The target was the UPF0102 protein SAMN02746089_02499, from bacteria.

Target sequence: MNNKDLGVLGERIAESYLTQMGYKILERNFRGSRGEIDIIAQDDDVICFIEVKTRTGEVYGTPSESIDIRKMAKISHMAMMYLYKKKLRNKPCRFDVVEIWIDRDTEEVKRINLIKDAFDFV

Starting minibinder: MAEIDERRIEDLARTLGGRASAKAQKLIDNEEEYLAEYRRRTGIEEPDEEDFFYFAAPDVIEIFYEEERERRR

A model of the two together, with the target as the first chain:
């Protein structure tokens, strides 16, 4: 299974998982000229802009990635564009990450990790 | 006590999501004024939606940078 197929599979798994967690899927693969958002969903009254990370390696011992300000700016701009295009007023918003570990050979899901407010500098 | 206190409102405005929502709200509420200014500055009567959006919604990086600075203090 190539990386493109893994990404598509990961996004489908993430969508199903988010639905099981009570999210309502609003849109998939929202794209503009300067970026994209993998999944947009609603968690109760909160609009969530979600990045899916599909992994095939060992989970053990890897430290968190450094915060990428340029990535955060792009996803924030894309979120703002979505809200403007849909004329959504007074909506609380959040950025989440879904990490999915998949066995490349068997396509079995080893682990799913949902990180709410993943890009917040608290 | 109110359902959402003032501190929580400030925290939402400082998050990346809260900041994007506030800016989108401002653009939606003032769209005609922003369109008039765009036309005046560029001479383009019917702007492309993304070109207009990027004119009306300045660089979110600066907003994020301000929020990061406030959190680290």
């Amino acid at each position: 299974m190539n990386n493109k197929d893994l990404g598509v599979l990961g996004e489908r798994i993430a969508e199903s998982y988010l639905t099981q967690m009570g999210y309502k899927i609003l849109e998939r693969n929202f794209r503009g000229s300067r970026g994209e958002i993998d999944i947009i969903a609603q968690d109760d009254d909160v609009i969530c802009f979600i990045e899916v990370k599909t992994r095939t390696g060992e989970v053990y011992g890897t430290p968190s990635e450094s915060i990428d300000i340029r990535k955060m700016a792009k996803i924030s701009h894309m979120a703002m564009m979505y809200l403007y295009k849909k004329k959504l007023r007074n909506k609380p918003c959040r950025f989440d990450v879904v990490e999915i570990w998949i066995d490349r050979d068997t396509e079995e899901v080893k682990r799913i990790n949902l990180i709410k407010d993943a890009f917040d500098f608290v | 006590m109110a359902e959402i206190d003032e501190r929580r409102i400030e925290d939402l405005a400082r998050t990346l999501g809260g900041r994007a929502s506030a800016k989108a709200q401002k653009l939606i509420d003032n769209e005609e004024e922003y369109l008039a200014e765009y036309r005046r500055r560029t001479g383009i009567e019917e702007p492309d939606e993304e070109d207009f959006f990027y004119f009306a919604a300045p660089d979110v990086i600066e907003i994020f940078y301000e929020e990061e600075r406030e959190r680290r203090r």

All structures and outcomes here were computed by a structure prediction model rather than measured, and real binding may differ.

Mutant 1 made the edits G17Y and Q25N, and was predicted to bind better than the starting design. G17, in a binder loop, had only grazed target F95. Y17 lay against target S76 and H77 and made a backbone hydrogen bond to S76. In the binder's second helix, Q25 had rested on target R89 and hydrogen-bonded to the backbone of N90. The shorter N25 kept that bond and added one to the N90 side chain. Elsewhere, binder E62 formed a salt bridge with target R70, although binder R69 also brought a like charge near it. An aromatic ring covering new surface and a better-placed amide were both plausible contributors, and their effects could not be separated. This mutant became the baseline.

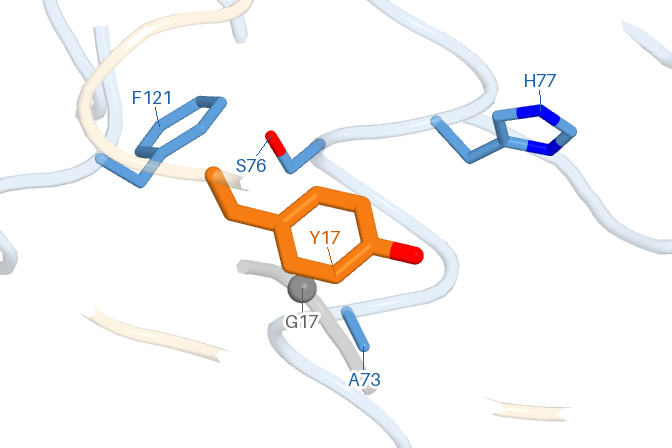
G17Y near target A73, S76, H77 and F121, with the old binder laid onto the new pose, the old residue in gray, the new one in orange and target residues in blue. Dashes in these pictures mark polar contacts in a single prediction; the text counts only contacts that most of the models share.

Mutant 2 combined K23L, I28Q and A57S for a predicted gain. In the second helix, L23 sat against target M80 as K23 had, offering a purely nonpolar side chain to a nonpolar partner. I28 had leaned on target Y84, K87 and R89, whereas Q28 hydrogen-bonded to R89. In the third helix, S57 stayed against target M80 and hydrogen-bonded to H77, which A57 had bonded through the backbone. Binder Y17 also picked up target D117 and F119, while the salt bridge from binder E62 to target R70 disappeared. The pattern suggested a better match of nonpolar groups to M80 and polar groups to R89, though no single edit could be credited. All three were carried into the baseline.

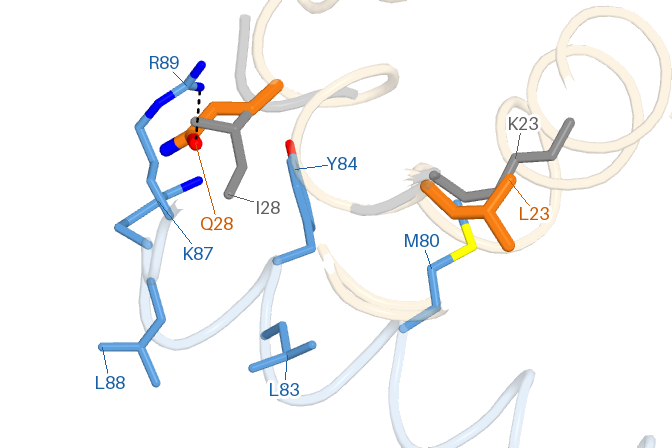
I28Q and K23L beside target M80, L83, Y84, K87, L88 and R89.

With E10D and D29S, mutant 3 saw computed binding go down. In the first helix, E10 had rested against target I69, which the shorter D10 scarcely reached. In the second, D29 had formed a salt bridge with target R89, and S29 offered only a neutral hydrogen bond. Either the shorter reach or the missing charge could have been responsible. Neither edit was kept.

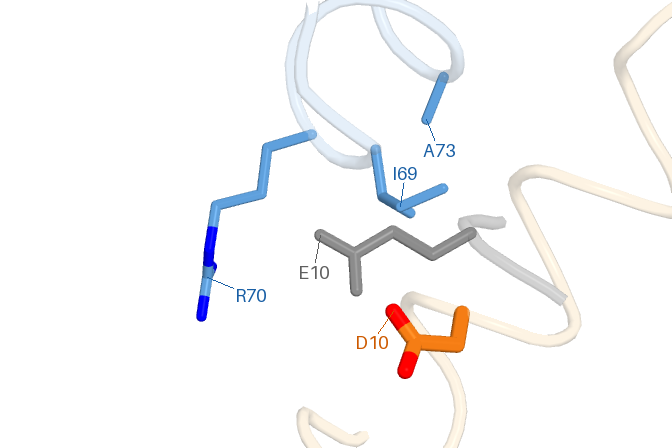
E10D near target I69, R70 and A73.

Mutant 4 carried S21M alone, a predicted loss. S21, in the second helix, had hydrogen-bonded to the backbone of target K91. M21 gave up that bond and spread across target L83, L88, R89, K91 and C93, while neighbouring binder A20 lost touch with target A79. The added contact apparently did not repay the loss of a small hydroxyl bonded to the target's main chain. The baseline kept S21.

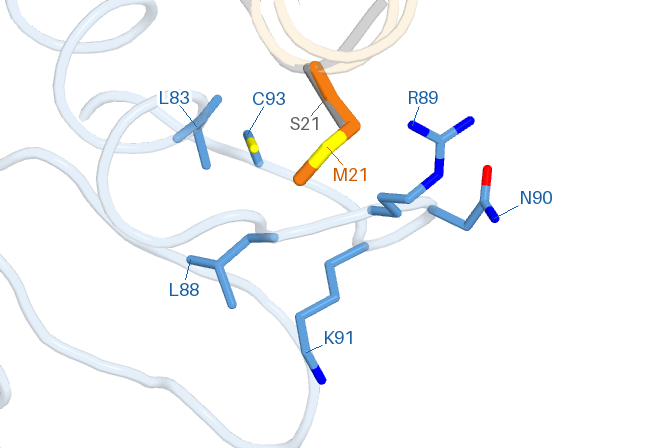
S21M among target L83, L88, R89, N90, K91 and C93.

Mutant 5, Y54N, was predicted to bind worse. Y54, in the third helix, had laid its ring against target R34, H77 and M81. N54 replaced these contacts with a hydrogen bond to target S33, and binder Y17 gained one to the backbone of target F95. In this background, a small amide seemed a poor exchange for a ring broad enough to cover that patch. Y54 stayed.

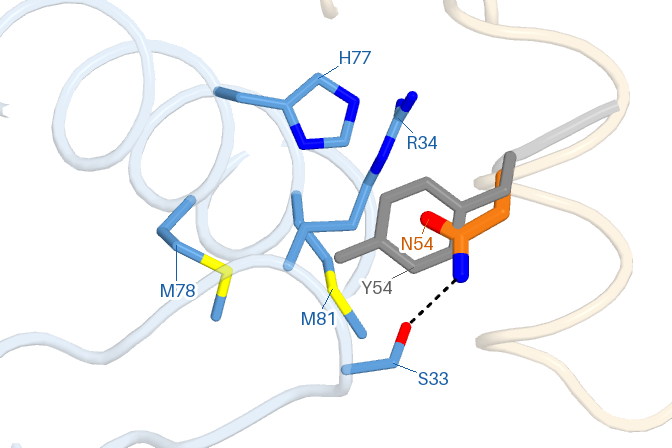
Y54N facing target S33, R34, H77, M78 and M81.

Mutant 6 brought together E6Y, E50R and Y54W, and computed binding fell sharply. Binder position 6 remained peripheral, with Y6 just brushing target R70 and K74. In the third helix, E50 had nestled against target G32, S33 and M81 and hydrogen-bonded to both the backbone and side chain of S33. R50 held no lasting contact. W54 still met target R34 and H77, but no longer M81. The charge reversal was a likely culprit, since arginine cannot accept hydrogen bonds as a carboxylate does and would be unwelcome near target R34, but it was not tested alone. The edits were dropped.

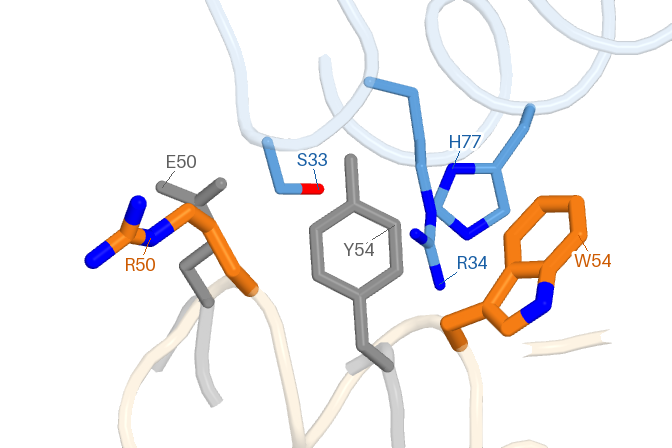
Y54W and E50R near target S33, R34 and H77, with the old binder laid onto the new pose.

Mutant 7 made the edits R14Y, E31N and S57A, which gave a large predicted loss. In the baseline, binder R14 had only skimmed target M72, E31 had both rested on and hydrogen-bonded to target Y84, and S57 had bonded to H77 while touching M80. The model could not place the mutant reliably on the target, so there were no new contacts to interpret. Disturbing the bonds to Y84 and H77, or crowding a ring in at position 14, were only possibilities. The baseline stood.

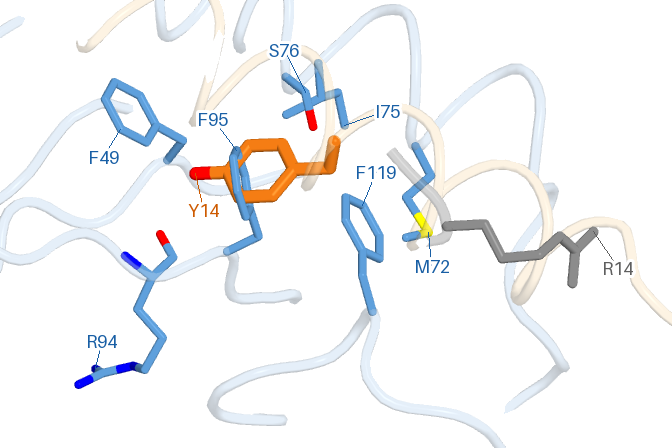
R14Y, with the mutant laid onto the earlier pose, near target residues including M72, I75, S76, F95 and F119.

For mutant 8, F52K, computed binding went down steeply. F52, in the third helix, had lain against the ring of target Y84, and K52 made only glancing contact with it. Binder E49 also lost target K85, and binder Y54 lost M81. Since this was the only edit, the result suggested that the phenyl ring both covered Y84 and helped seat its own helix, which a flexible, charged lysine could not do. F52 was retained.

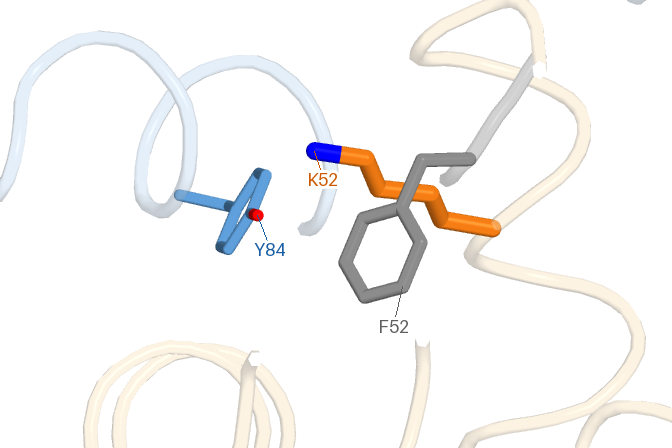
F52K beside target Y84.

Mutant 9 paired G18E with E50D and was predicted to bind far worse. Binder loop position 18 had no persistent target contact as either residue. D50 formed a salt bridge with target K85, but lost the hold E50 had on G32, S33 and M81. The charge was unchanged at position 50, so glutamate's extra length may have been what let it reach S33. Replacing a loop glycine could also have strained the binder. Both edits were discarded.

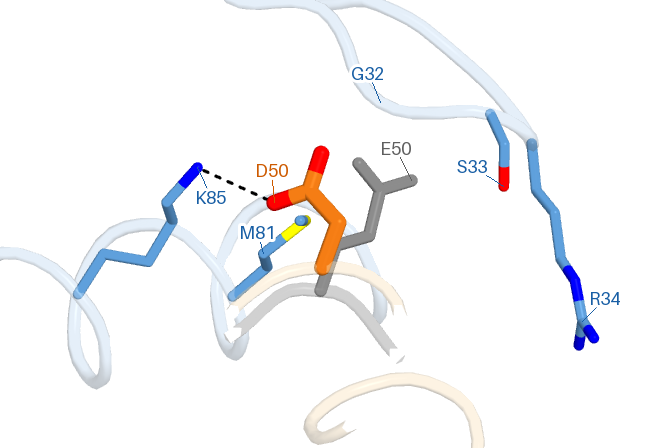
E50D near target G32, S33, R34, M81 and K85.

Mutant 10 introduced L16R, and computed binding went up. In the baseline, L16 in the first helix had no stable contact with the target, and R16 had none either. The changes appeared nearby: binder Y17 left target M72 and settled against N90, K91 and P92, while binder E10 and A13 came away from target I69 and A73. The effect therefore seemed indirect, perhaps through a repositioned loop, though the contacts did not show why arginine would favor this. R16 joined the baseline.

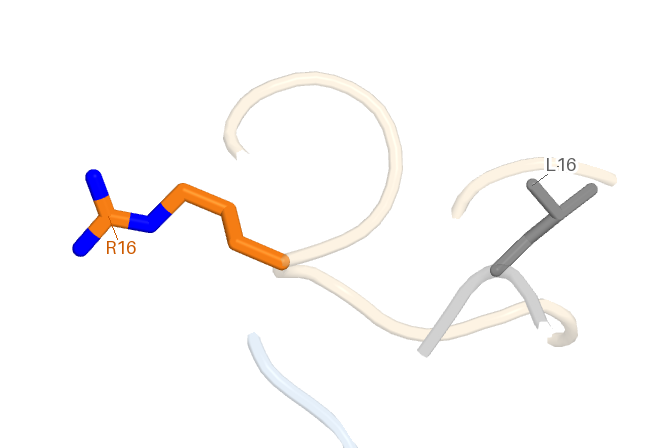
L16R, with the old binder laid onto the new pose and no target residue close enough to be drawn.

Mutant 11, S21M with R41E, produced a large predicted loss. The edits removed the hydroxyl with which binder S21 bonded to the backbone of target K91, and reversed the charge at binder position 41, which had no regular target contact. No trustworthy pose emerged, so contacts could not apportion the loss. Neither edit was adopted.

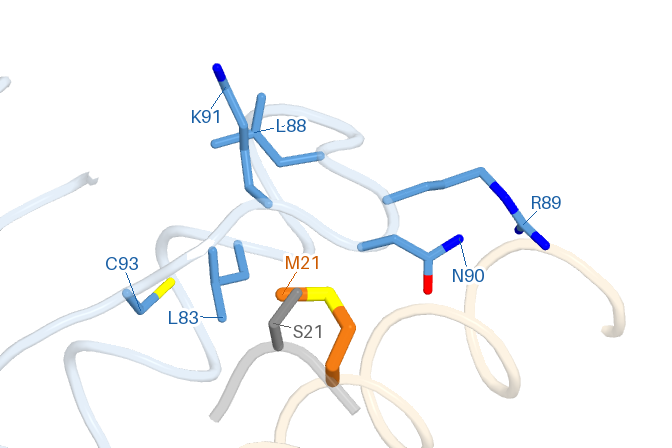
S21M with target L83, L88, R89, N90, K91 and C93.

Mutant 12 combined S21M and Y54N, and was predicted to bind much worse. M21 traded the hydrogen bond to target K91 for side-chain contact with L83, R89, N90 and K91. N54 stayed against target R34 and bonded to H77, but let go of M81. Binder Y17 also lost its main-chain hydrogen bond with target C93, and binder R19 its salt bridge with target D120. The bulkier methionine may have unsettled these neighbours, although both edits could have contributed. The baseline was unchanged.

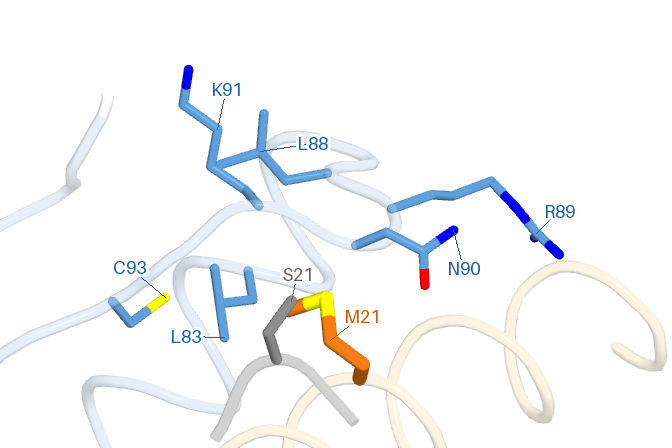
S21M against target L83, L88, R89, N90, K91 and C93.

Mutant 13 tested S21M alone on the R16 baseline, and computed binding dropped a long way. The hydroxyl that had bonded to the backbone of target K91 was gone, and the model found no dependable placement for the binder. This edit was thus enough for a large predicted loss without R41E or Y54N, and it was not kept.

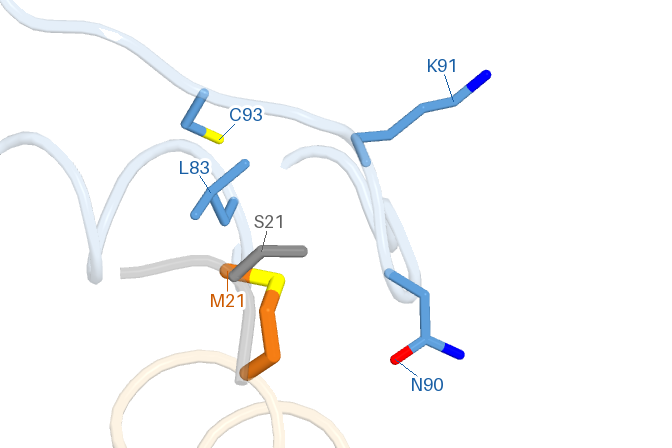
S21M near target L83, N90, K91 and C93.

Mutant 14 carried S21M, Y54N and Y65R, and computed binding stayed about level. M21 lay across target L83, L88, R89, K91 and C93, while binder N25 moved its hydrogen bonding from target N90 to the backbone of L88. N54 lost target M81 but bonded to S33 and H77 and still touched R34. In the third helix, Y65 had grazed target F121, and R65 grazed V122 instead. The contrast with mutant 12 pointed to Y65R offsetting the predicted loss, though so faint a contact did not explain how. The baseline was retained.

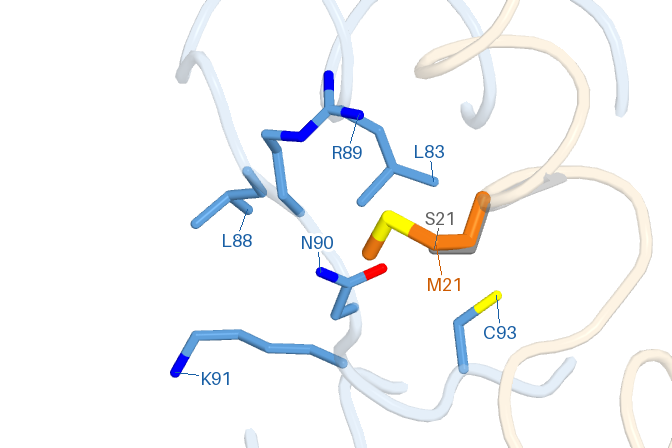
S21M beside target L83, L88, R89, N90, K91 and C93.

Mutant 15, E3L with Y54N, was predicted to bind about as well as the baseline. Binder position 3, near the start of the chain, made no sustained target contact before or after. N54 again exchanged target M81 for hydrogen bonds to S33 and H77 while keeping R34, and binder F53 gained contact with target H77 and Y84. Those contacts may have made up for the missing ring, suggesting that the cost of Y54N depended on its surroundings. The edits were not carried forward.

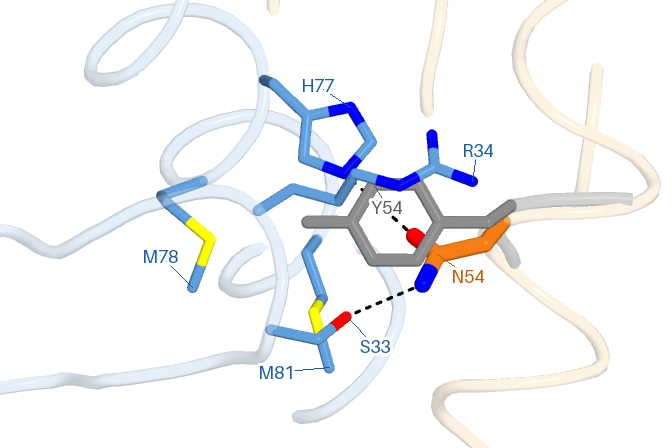
Y54N with target S33, R34, H77, M78 and M81.

Mutant 16 combined S21M, K26F and Y65R, with little change in computed binding. M21 again covered target L83, L88, R89, K91 and C93 in place of serine's hydrogen bond, and binder N25 again switched from target N90 to L88. Binder position 26 did not engage the target as lysine or phenylalanine. R65 hydrogen-bonded to the backbone of target V122, where Y65 had merely brushed F121. As in mutant 14, M21 appeared tolerable alongside R65, without any net predicted gain. The baseline stayed.

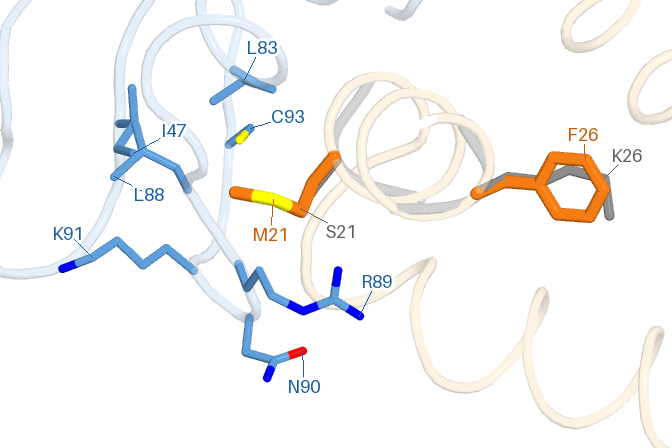
S21M and K26F with target I47, L83, L88, R89, N90, K91 and C93.

The best design overall was mutant 10, carrying L16R, G17Y, K23L, Q25N, I28Q and A57S. It was predicted to bind far better than the start, with a confidently modelled interface.

Final sequence: MAEIDERRIEDLARTRYGRASALANKLQDNEEEYLAEYRRRTGIEEPDEEDFFYFASPDVIEIFYEEERERRR

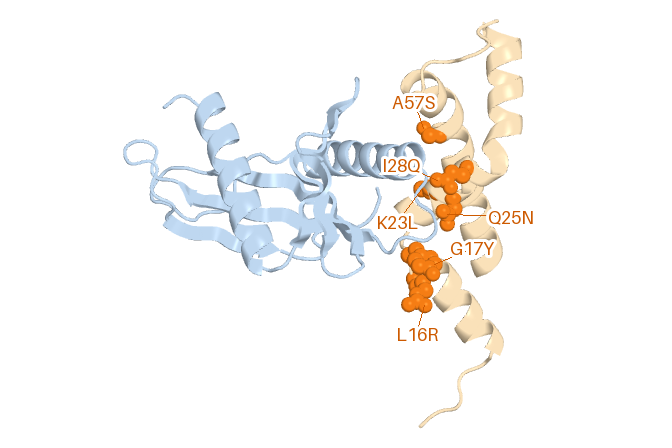
The final complex, with the target in pale blue, the binder in pale orange and the side chains that differ from the start as orange spheres.

The predictions favored nonpolar cover for the target helix bearing M80, M81, L83 and Y84, supplied by binder L23, A24, L27, F52, F53, Y54, V60 and I61. An aromatic ring at binder position 52 suited target Y84, which binder E31 also hydrogen-bonded. Tyrosine was the safer choice at 54, although asparagine was tolerated in some combinations. Binder A20, L23 and I61 also enclosed target F121.

Around that core, the predictions favored polar side chains of the right length. On the binder, these were a small hydroxyl at 21 for the backbone of target K91, amides at 25 and 28 for N90 and R89, an acid at 29 for R89, and glutamate at 50 for S33. Binder R19 paired with target D120, and Y17 lay along target N90 to C93, apparently helped indirectly by R16. Several of these preferences came only from grouped edits or from the final model. The clearest things to avoid were lysine at binder position 52 and methionine at 21 without a compensating edit, followed, less certainly, by shortening or reversing the charge of E50.